An arginine on one of the target's helices meets a cluster of phenylalanines from the starting binder. The target is a bacterial addiction module antidote protein of the HigA family, and the binder is a 79-residue minibinder. Every structure and mutation effect here is inferred by computation, not measured.

Target sequence: MSKSSIITSDETAPDLLSPLTPGELLKEEFLVPMGISQYRLAKETGIPAQRIGQIILGRRRVTADTDLRLCRYFGLTDGYWLRAQMAFDLEAEKRRIEPELDKIVPVQKAIAL

Starting binder: MEEKLIEYIKRFFSPDFRPEEILFFAATFYVNPEAAYEFLRSIGVSDEKARKIIEKKKELKGKKGGFEEFMEFLKEILR

The two are predicted to dock like this:
Amino acid sequence: MSKSSIITSDETAPDLLSPLTPGELLKEEFLVPMGISQYRLAKETGIPAQRIGQIILGRRRVTADTDLRLCRYFGLTDGYWLRAQMAFDLEAEKRRIEPELDKIVPVQKAIAL
Amino acid sequence: MEEKLIEYIKRFFSPDFRPEEILFFAATFYVNPEAAYEFLRSIGVSDEKARKIIEKKKELKGKKGGFEEFMEFLKEILR
Repeated sequence: MSKSSIITSDETAPDLLSPLTPGELLKEEFLVPMGISQYRLAKETGIPAQRIGQIILGRRRVTADTDLRLCRYFGLTDGYWLRAQMAFDLEAEKRRIEPELDKIVPVQKAIAL
Repeated sequence: MEEKLIEYIKRFFSPDFRPEEILFFAATFYVNPEAAYEFLRSIGVSDEKARKIIEKKKELKGKKGGFEEFMEFLKEILR
């Protein structure tokens, strides 16, 4: 279905549809609004401060261990951060490889062809 | 609307997730408010509620206690 709802006056409005990485989400939507430092987060969750920093920078992925600790700390349901990571990864990768995905014939249709 | 939200929870999240968690995720997944609005609409949030959520998020940006107040707002808008 065509997505033609909005045309920005800026011809390349940067990342209008770009999702946040899990680290950006952690920083921008949790730590900053709650006034929690990365140091305090590390201390109170037991996650190494360097790991938190790398996750925020988008240089390290969220593991199940980290997800569980963050979820307990913020009162979220287990898997919140892993699902945020999955949502980001799928959207970013789909945008990147959509032309190649379009060449893949589903096995059911390949048989019928 | 609530049926679409439930369906989204079942397919993308597990049944364990609270609806306000899903609303929070949808409201914060994109930086751009127009994209966040569209995402909320796509998962079954009404036009009126989606607009209120986006406006409330902007109102609470940078305020002490804003995170907690936003979560309470999301719980209330589901009622």

Each candidate carries mutations in the binder and is compared with the reference, the best design so far. The starting binder is the first reference.

## Candidate 1

Problem: Binder E21, in helix 2, rests against target L76 and T77 and hydrogen-bonds to T77's backbone and side chain. Is E21→D positive, negative or null for predicted affinity?

Solution: Strongly negative, most likely. No reliable binding pose emerges. Aspartate keeps the charge but is one carbon shorter, so it may fail to reach T77.

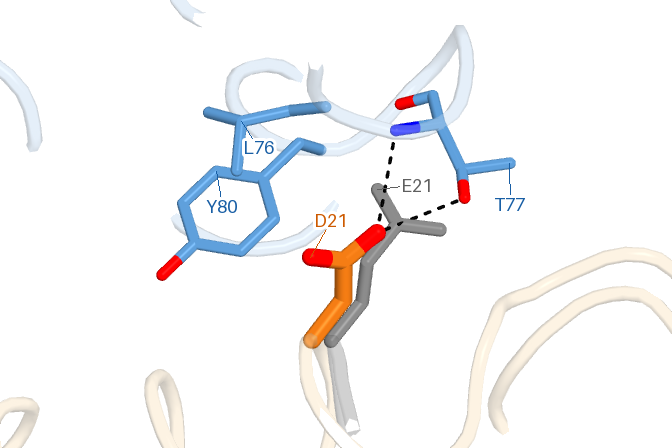
E21→D near target L76, T77 and Y80, with the old side chain gray, the new one orange and target residues blue. These views use one predicted model apiece and draw its polar contacts as dashes; a bond that most other predictions lack is treated as absent in the text.

## Candidate 2

Problem: Binder loop residue S14 grazes target R83, while E38 in binder helix 3 has no stable target contact. Estimate whether S14→A with E38→N improves, impairs or maintains binding.

Solution: The pair is predicted to impair it. Neither new residue holds a target contact. Despite gains elsewhere, target R83 loses its hydrogen bond to the binder's F12 backbone and its packing with F13. The loop may have shifted, though this candidate cannot separate the two mutations.

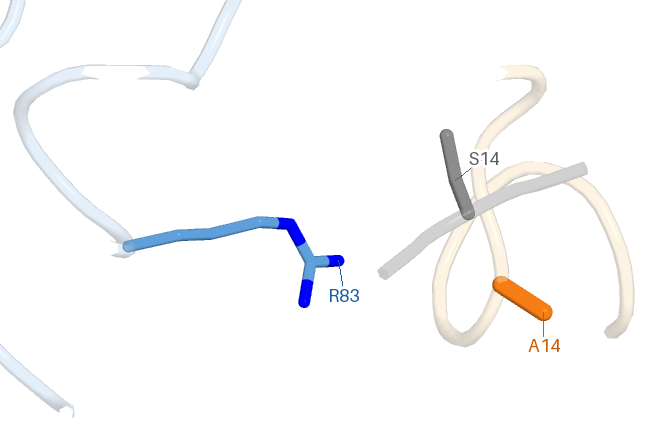
S14→A, shown with target R83.

## Candidate 3

Problem: Binder loop residue Y30 lies against target S18, P19 and E91, and hydrogen-bonds to E91. Would Y30→L make binding worse or better?

Solution: Much worse, by prediction. The binder cannot be placed with confidence. Leucine has neither the broad ring nor the hydroxyl, and either loss could matter.

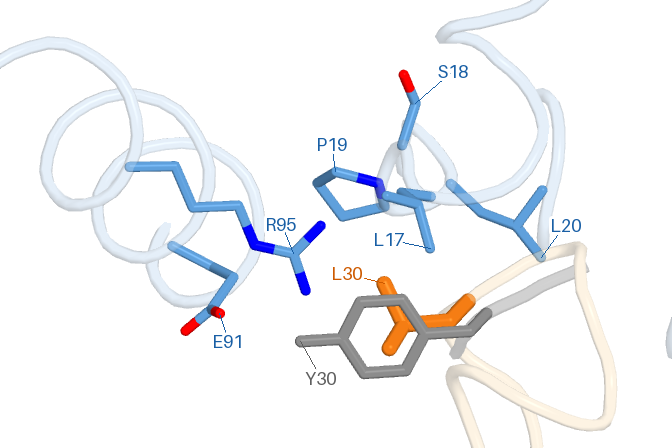
Y30→L among target residues including S18, P19 and E91.

## Candidate 4

Problem: Binder loop residue F17 sits against target T77, G79, Y80 and R83, while binder E38 has no regular target partner. A quick check on F17→M with E38→D: gain, loss or wash?

Solution: A predicted loss. M17 keeps all but the G79 contact, and D38 stays unengaged. Target R83 loses its hydrogen bond with binder F12 and its contact with F13. Flexible methionine may brace this patch less well than a ring, although D38 could contribute.

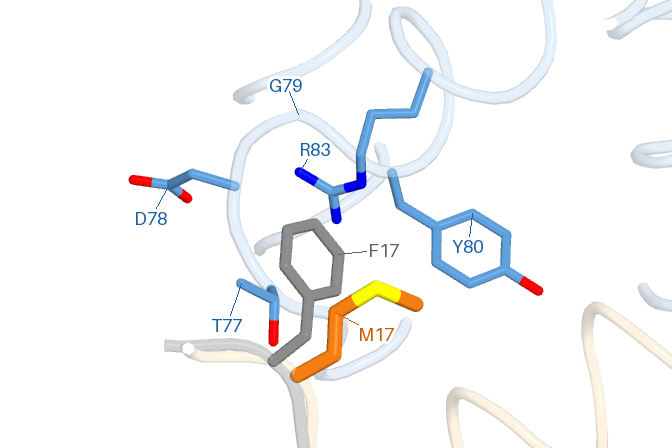
F17→M beside target T77, G79, Y80 and R83.

## Candidate 5

Problem: Binder E21 touches target L76 and hydrogen-bonds to T77. Is E21→A likely to strengthen binding?

Solution: No, it is expected to weaken it greatly. The modelled complex becomes uncertain. Alanine's methyl group cannot accept hydrogen bonds, which probably leaves target T77 without its partner.

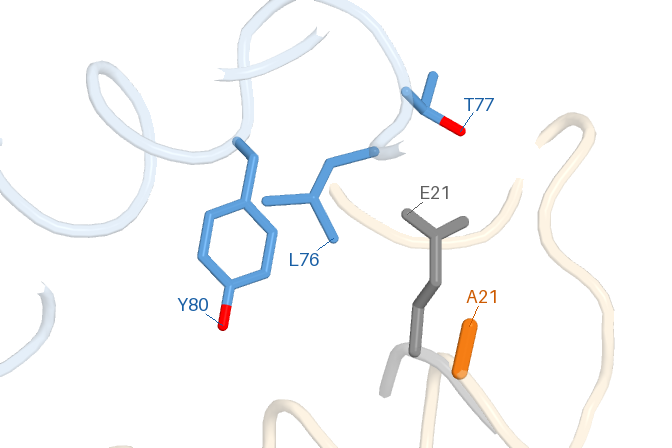
E21→A near target L76, T77 and Y80.

## Candidate 6

Problem: Binder F67, in helix 5, leans on target F30 and M34. Rate F67→W as positive, negative or null for predicted affinity.

Solution: Positive, most likely, and this candidate becomes the reference. W67 keeps both contacts, reaches target P33 and hydrogen-bonds to the backbone of target E29. The larger indole seems to cover more of this hydrophobic patch while offering an NH donor that phenylalanine lacks.

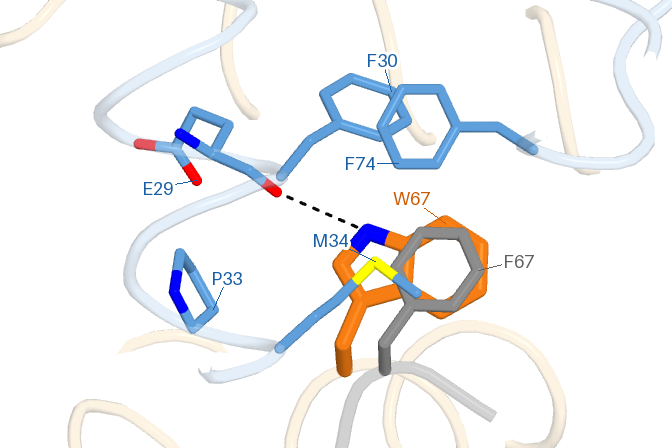
F67→W beside target E29, F30, P33 and M34.

## Candidate 7

Problem: In the new reference, binder S14 still only brushes target R83. Estimate whether S14→A alone improves, impairs or maintains binding.

Solution: It likely impairs modelled binding. A14 also brushes R83, and binder P15 now settles against that arginine. However, binder F12 loses its hold on target R83 and A87, and F13 loses R83. Serine may matter by shaping the loop, since its own contact is so light.

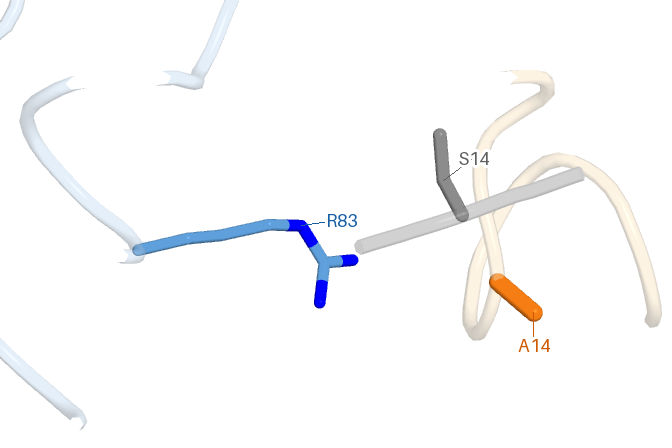
S14→A, drawn with target R83.

## Candidate 8

Problem: Binder S14 lies just past helix 1, at the fringe of target R83. Hypothetically, would S14→N make binding worse or better?

Solution: Far worse, in the prediction. N14 makes no lasting target contact, and binder F12, F13 and P15 change contacts as they do with alanine. The loop may need a side chain both small and polar, but the contacts do not explain why asparagine costs so much more.

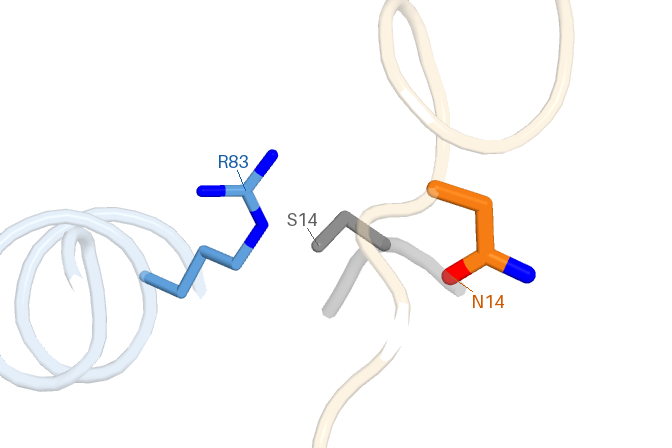
S14→N, shown with target R83.

## Candidate 9

Problem: Binder F13, in helix 1, presses against target R83. Is F13→T a gain, a loss or a wash?

Solution: A computed loss. T13 only skims R83, which binder P15 now contacts, and binder F12 loses its links to target R83 and A87. A short, branched side chain probably cannot replace a flat ring against arginine.

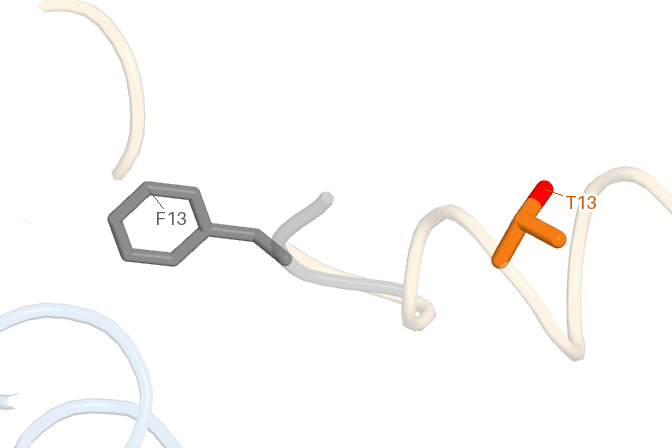
F13→T, with the old binder laid onto the new pose and no target residue close enough to draw.

## Candidate 10

Problem: Binder E21 still touches target T77 and hydrogen-bonds to its backbone and side chain. Is E21→N likely to strengthen binding?

Solution: No, predicted binding falls sharply. No dependable pose is found. With aspartate, alanine and asparagine all faring badly, the site appears to need a hydrogen-bond acceptor with glutamate's reach.

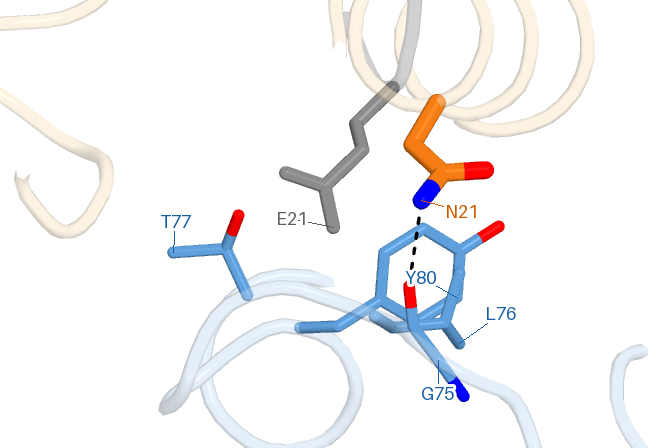
E21→N near target G75, L76, T77 and Y80.

## Candidate 11

Problem: Binder T28, in helix 2, touches target E29. Binder loop residue F29 nestles against target P19, A87 and F88, and shares a backbone hydrogen bond with target L20. Rate T28→S with F29→G as positive, negative or null for predicted affinity.

Solution: Very negative, most likely. The binder's placement becomes unreliable. Glycine removes a ring and may loosen the backbone that pairs with L20, but the loss of threonine's methyl group could also count.

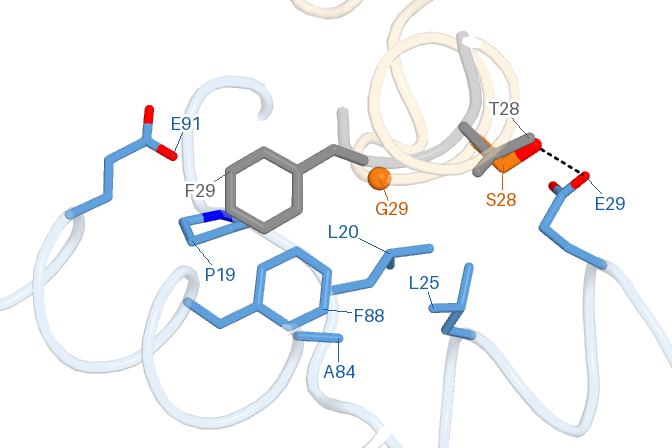
T28→S and F29→G among target residues including P19, L20, E29 and F88.

## Candidate 12

Problem: Binder F17 contacts target T77, Y80 and R83. Binder Y30 lies along target L17, S18 and P19 and hydrogen-bonds to E91. Estimate whether F17→I with Y30→H improves, impairs or maintains binding.

Solution: The pair is expected to impair it severely. No convincing complex forms. Isoleucine lacks a flat face, and histidine may fall short of E91, though neither effect is isolated here.

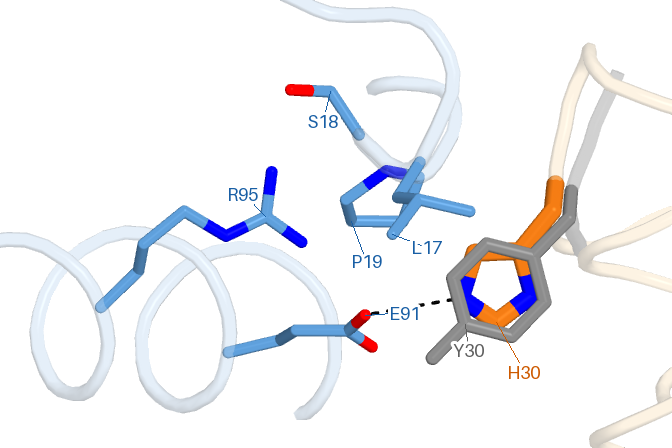
Y30→H near target L17, S18, P19 and E91.

## Candidate 13

Problem: Binder F13 rests on target R83, while binder P33, in helix 3, has no consistent target contact. Would F13→W with P33→H make binding worse or better?

Solution: Much better, by prediction, and both mutations enter the reference. W13 lies against target Y80 as well as R83, and its backbone hydrogen-bonds to R83. Binder F25 gains target L25, and binder N32 gains target L16. Because H33 stays unengaged, the larger ring at 13 is a plausible explanation, but neither mutation is tested alone.

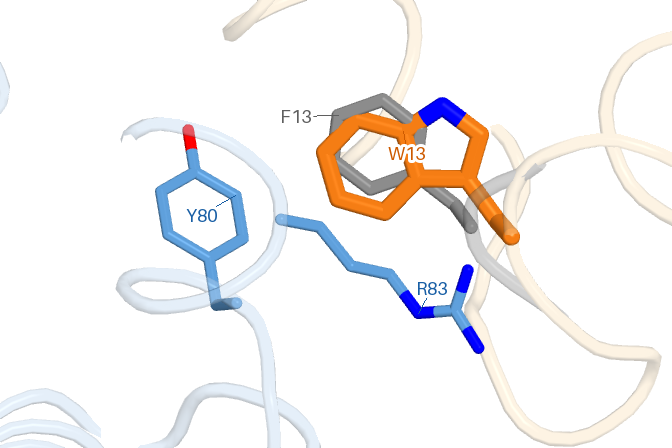
F13→W beside target Y80 and R83.

## Candidate 14

Problem: Binder G62 sits in a loop with no persistent target contact. A quick check on G62→K: gain, loss or wash?

Solution: A predicted wash, so the reference keeps glycine. K62 finds no stable target partner either, and presumably faces solvent.

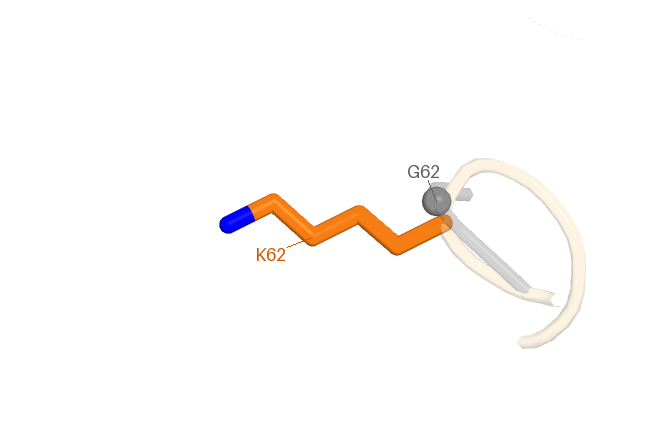
G62→K, with no target residue near enough to draw.

## Candidate 15

Problem: Binder F12, in helix 1, lies against target M86 and A87, and its backbone hydrogen-bonds to target R83. Is F12→E likely to strengthen binding?

Solution: Yes, predicted binding improves, and the reference takes on E12. The backbone hydrogen bond survives, although the ring's contacts disappear, as does one between binder F25 and target A87. The contacts do not explain the gain. A negative charge near R83 may help, but no salt bridge is seen.

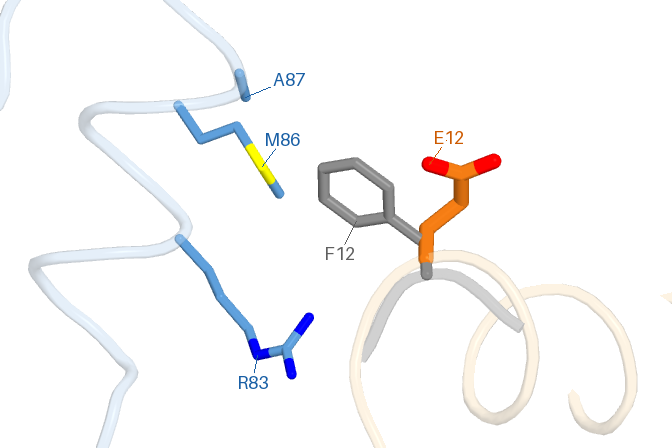
F12→E near target R83, M86 and A87.

## Candidate 16

Problem: Binder W67 covers target F30, P33 and M34 and hydrogen-bonds to the backbone of target E29. Rate W67→E as positive, negative or null for predicted affinity.

Solution: Heavily negative, most likely. No trustworthy pose remains. Glutamate would put a charge on a hydrophobic patch, close to acidic E29, where either aromatic ring seems at home.

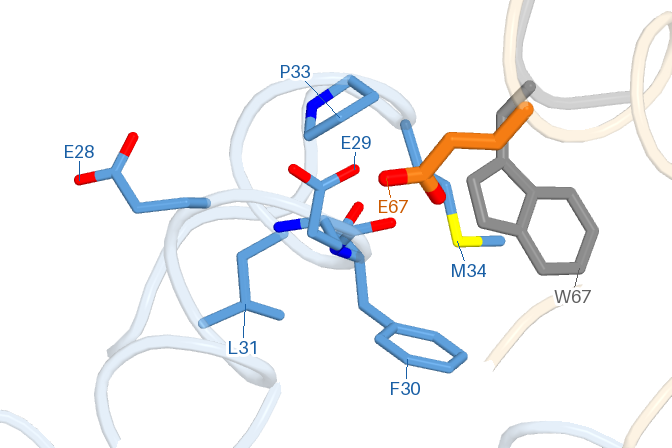
W67→E, with the variant laid onto the earlier design's pose, near target E29, F30, P33 and M34.

## What the predictions favor

The best design is candidate 15, which carries F12→E, F13→W, P33→H and F67→W. It has a confidently modelled interface and is predicted to bind far better than the start.

Final binder: MEEKLIEYIKREWSPDFRPEEILFFAATFYVNHEAAYEFLRSIGVSDEKARKIIEKKKELKGKKGGWEEFMEFLKEILR

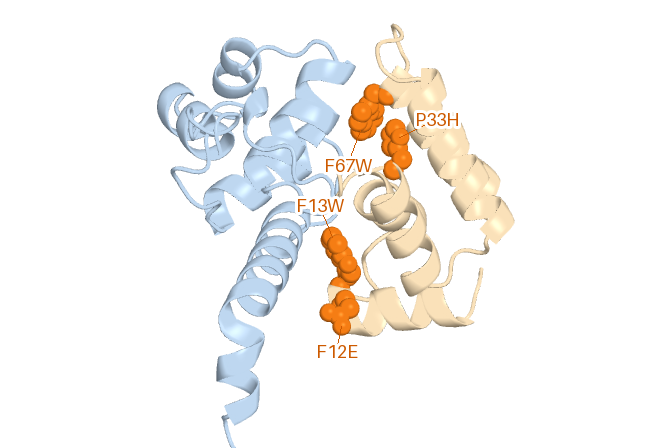
The final complex, with the target pale blue, the binder pale orange and side chains that differ from the start as orange spheres.

The predictions favor a glutamate at binder position 21, long enough to hydrogen-bond to target T77, supported by aromatic side chains across the site. Binder W13 and F17 meet target Y80 and R83. Binder F29 and Y30 lie against target P19, with hydrogen bonds to target L20 and E91 respectively. At binder position 67, tryptophan suits the patch of target F30, P33 and M34 better than phenylalanine does. The evidence for W13, F17 and F29 comes from paired mutations and is less certain.

Contact alone is an incomplete guide: the predictions prefer serine at binder position 14, which hardly meets the target, and glutamate over a contacting ring at 12. They argue against shortening the side chain at 21, putting alanine or asparagine at 14, and trading the rings at 13, 30 or 67 for smaller, nonaromatic side chains.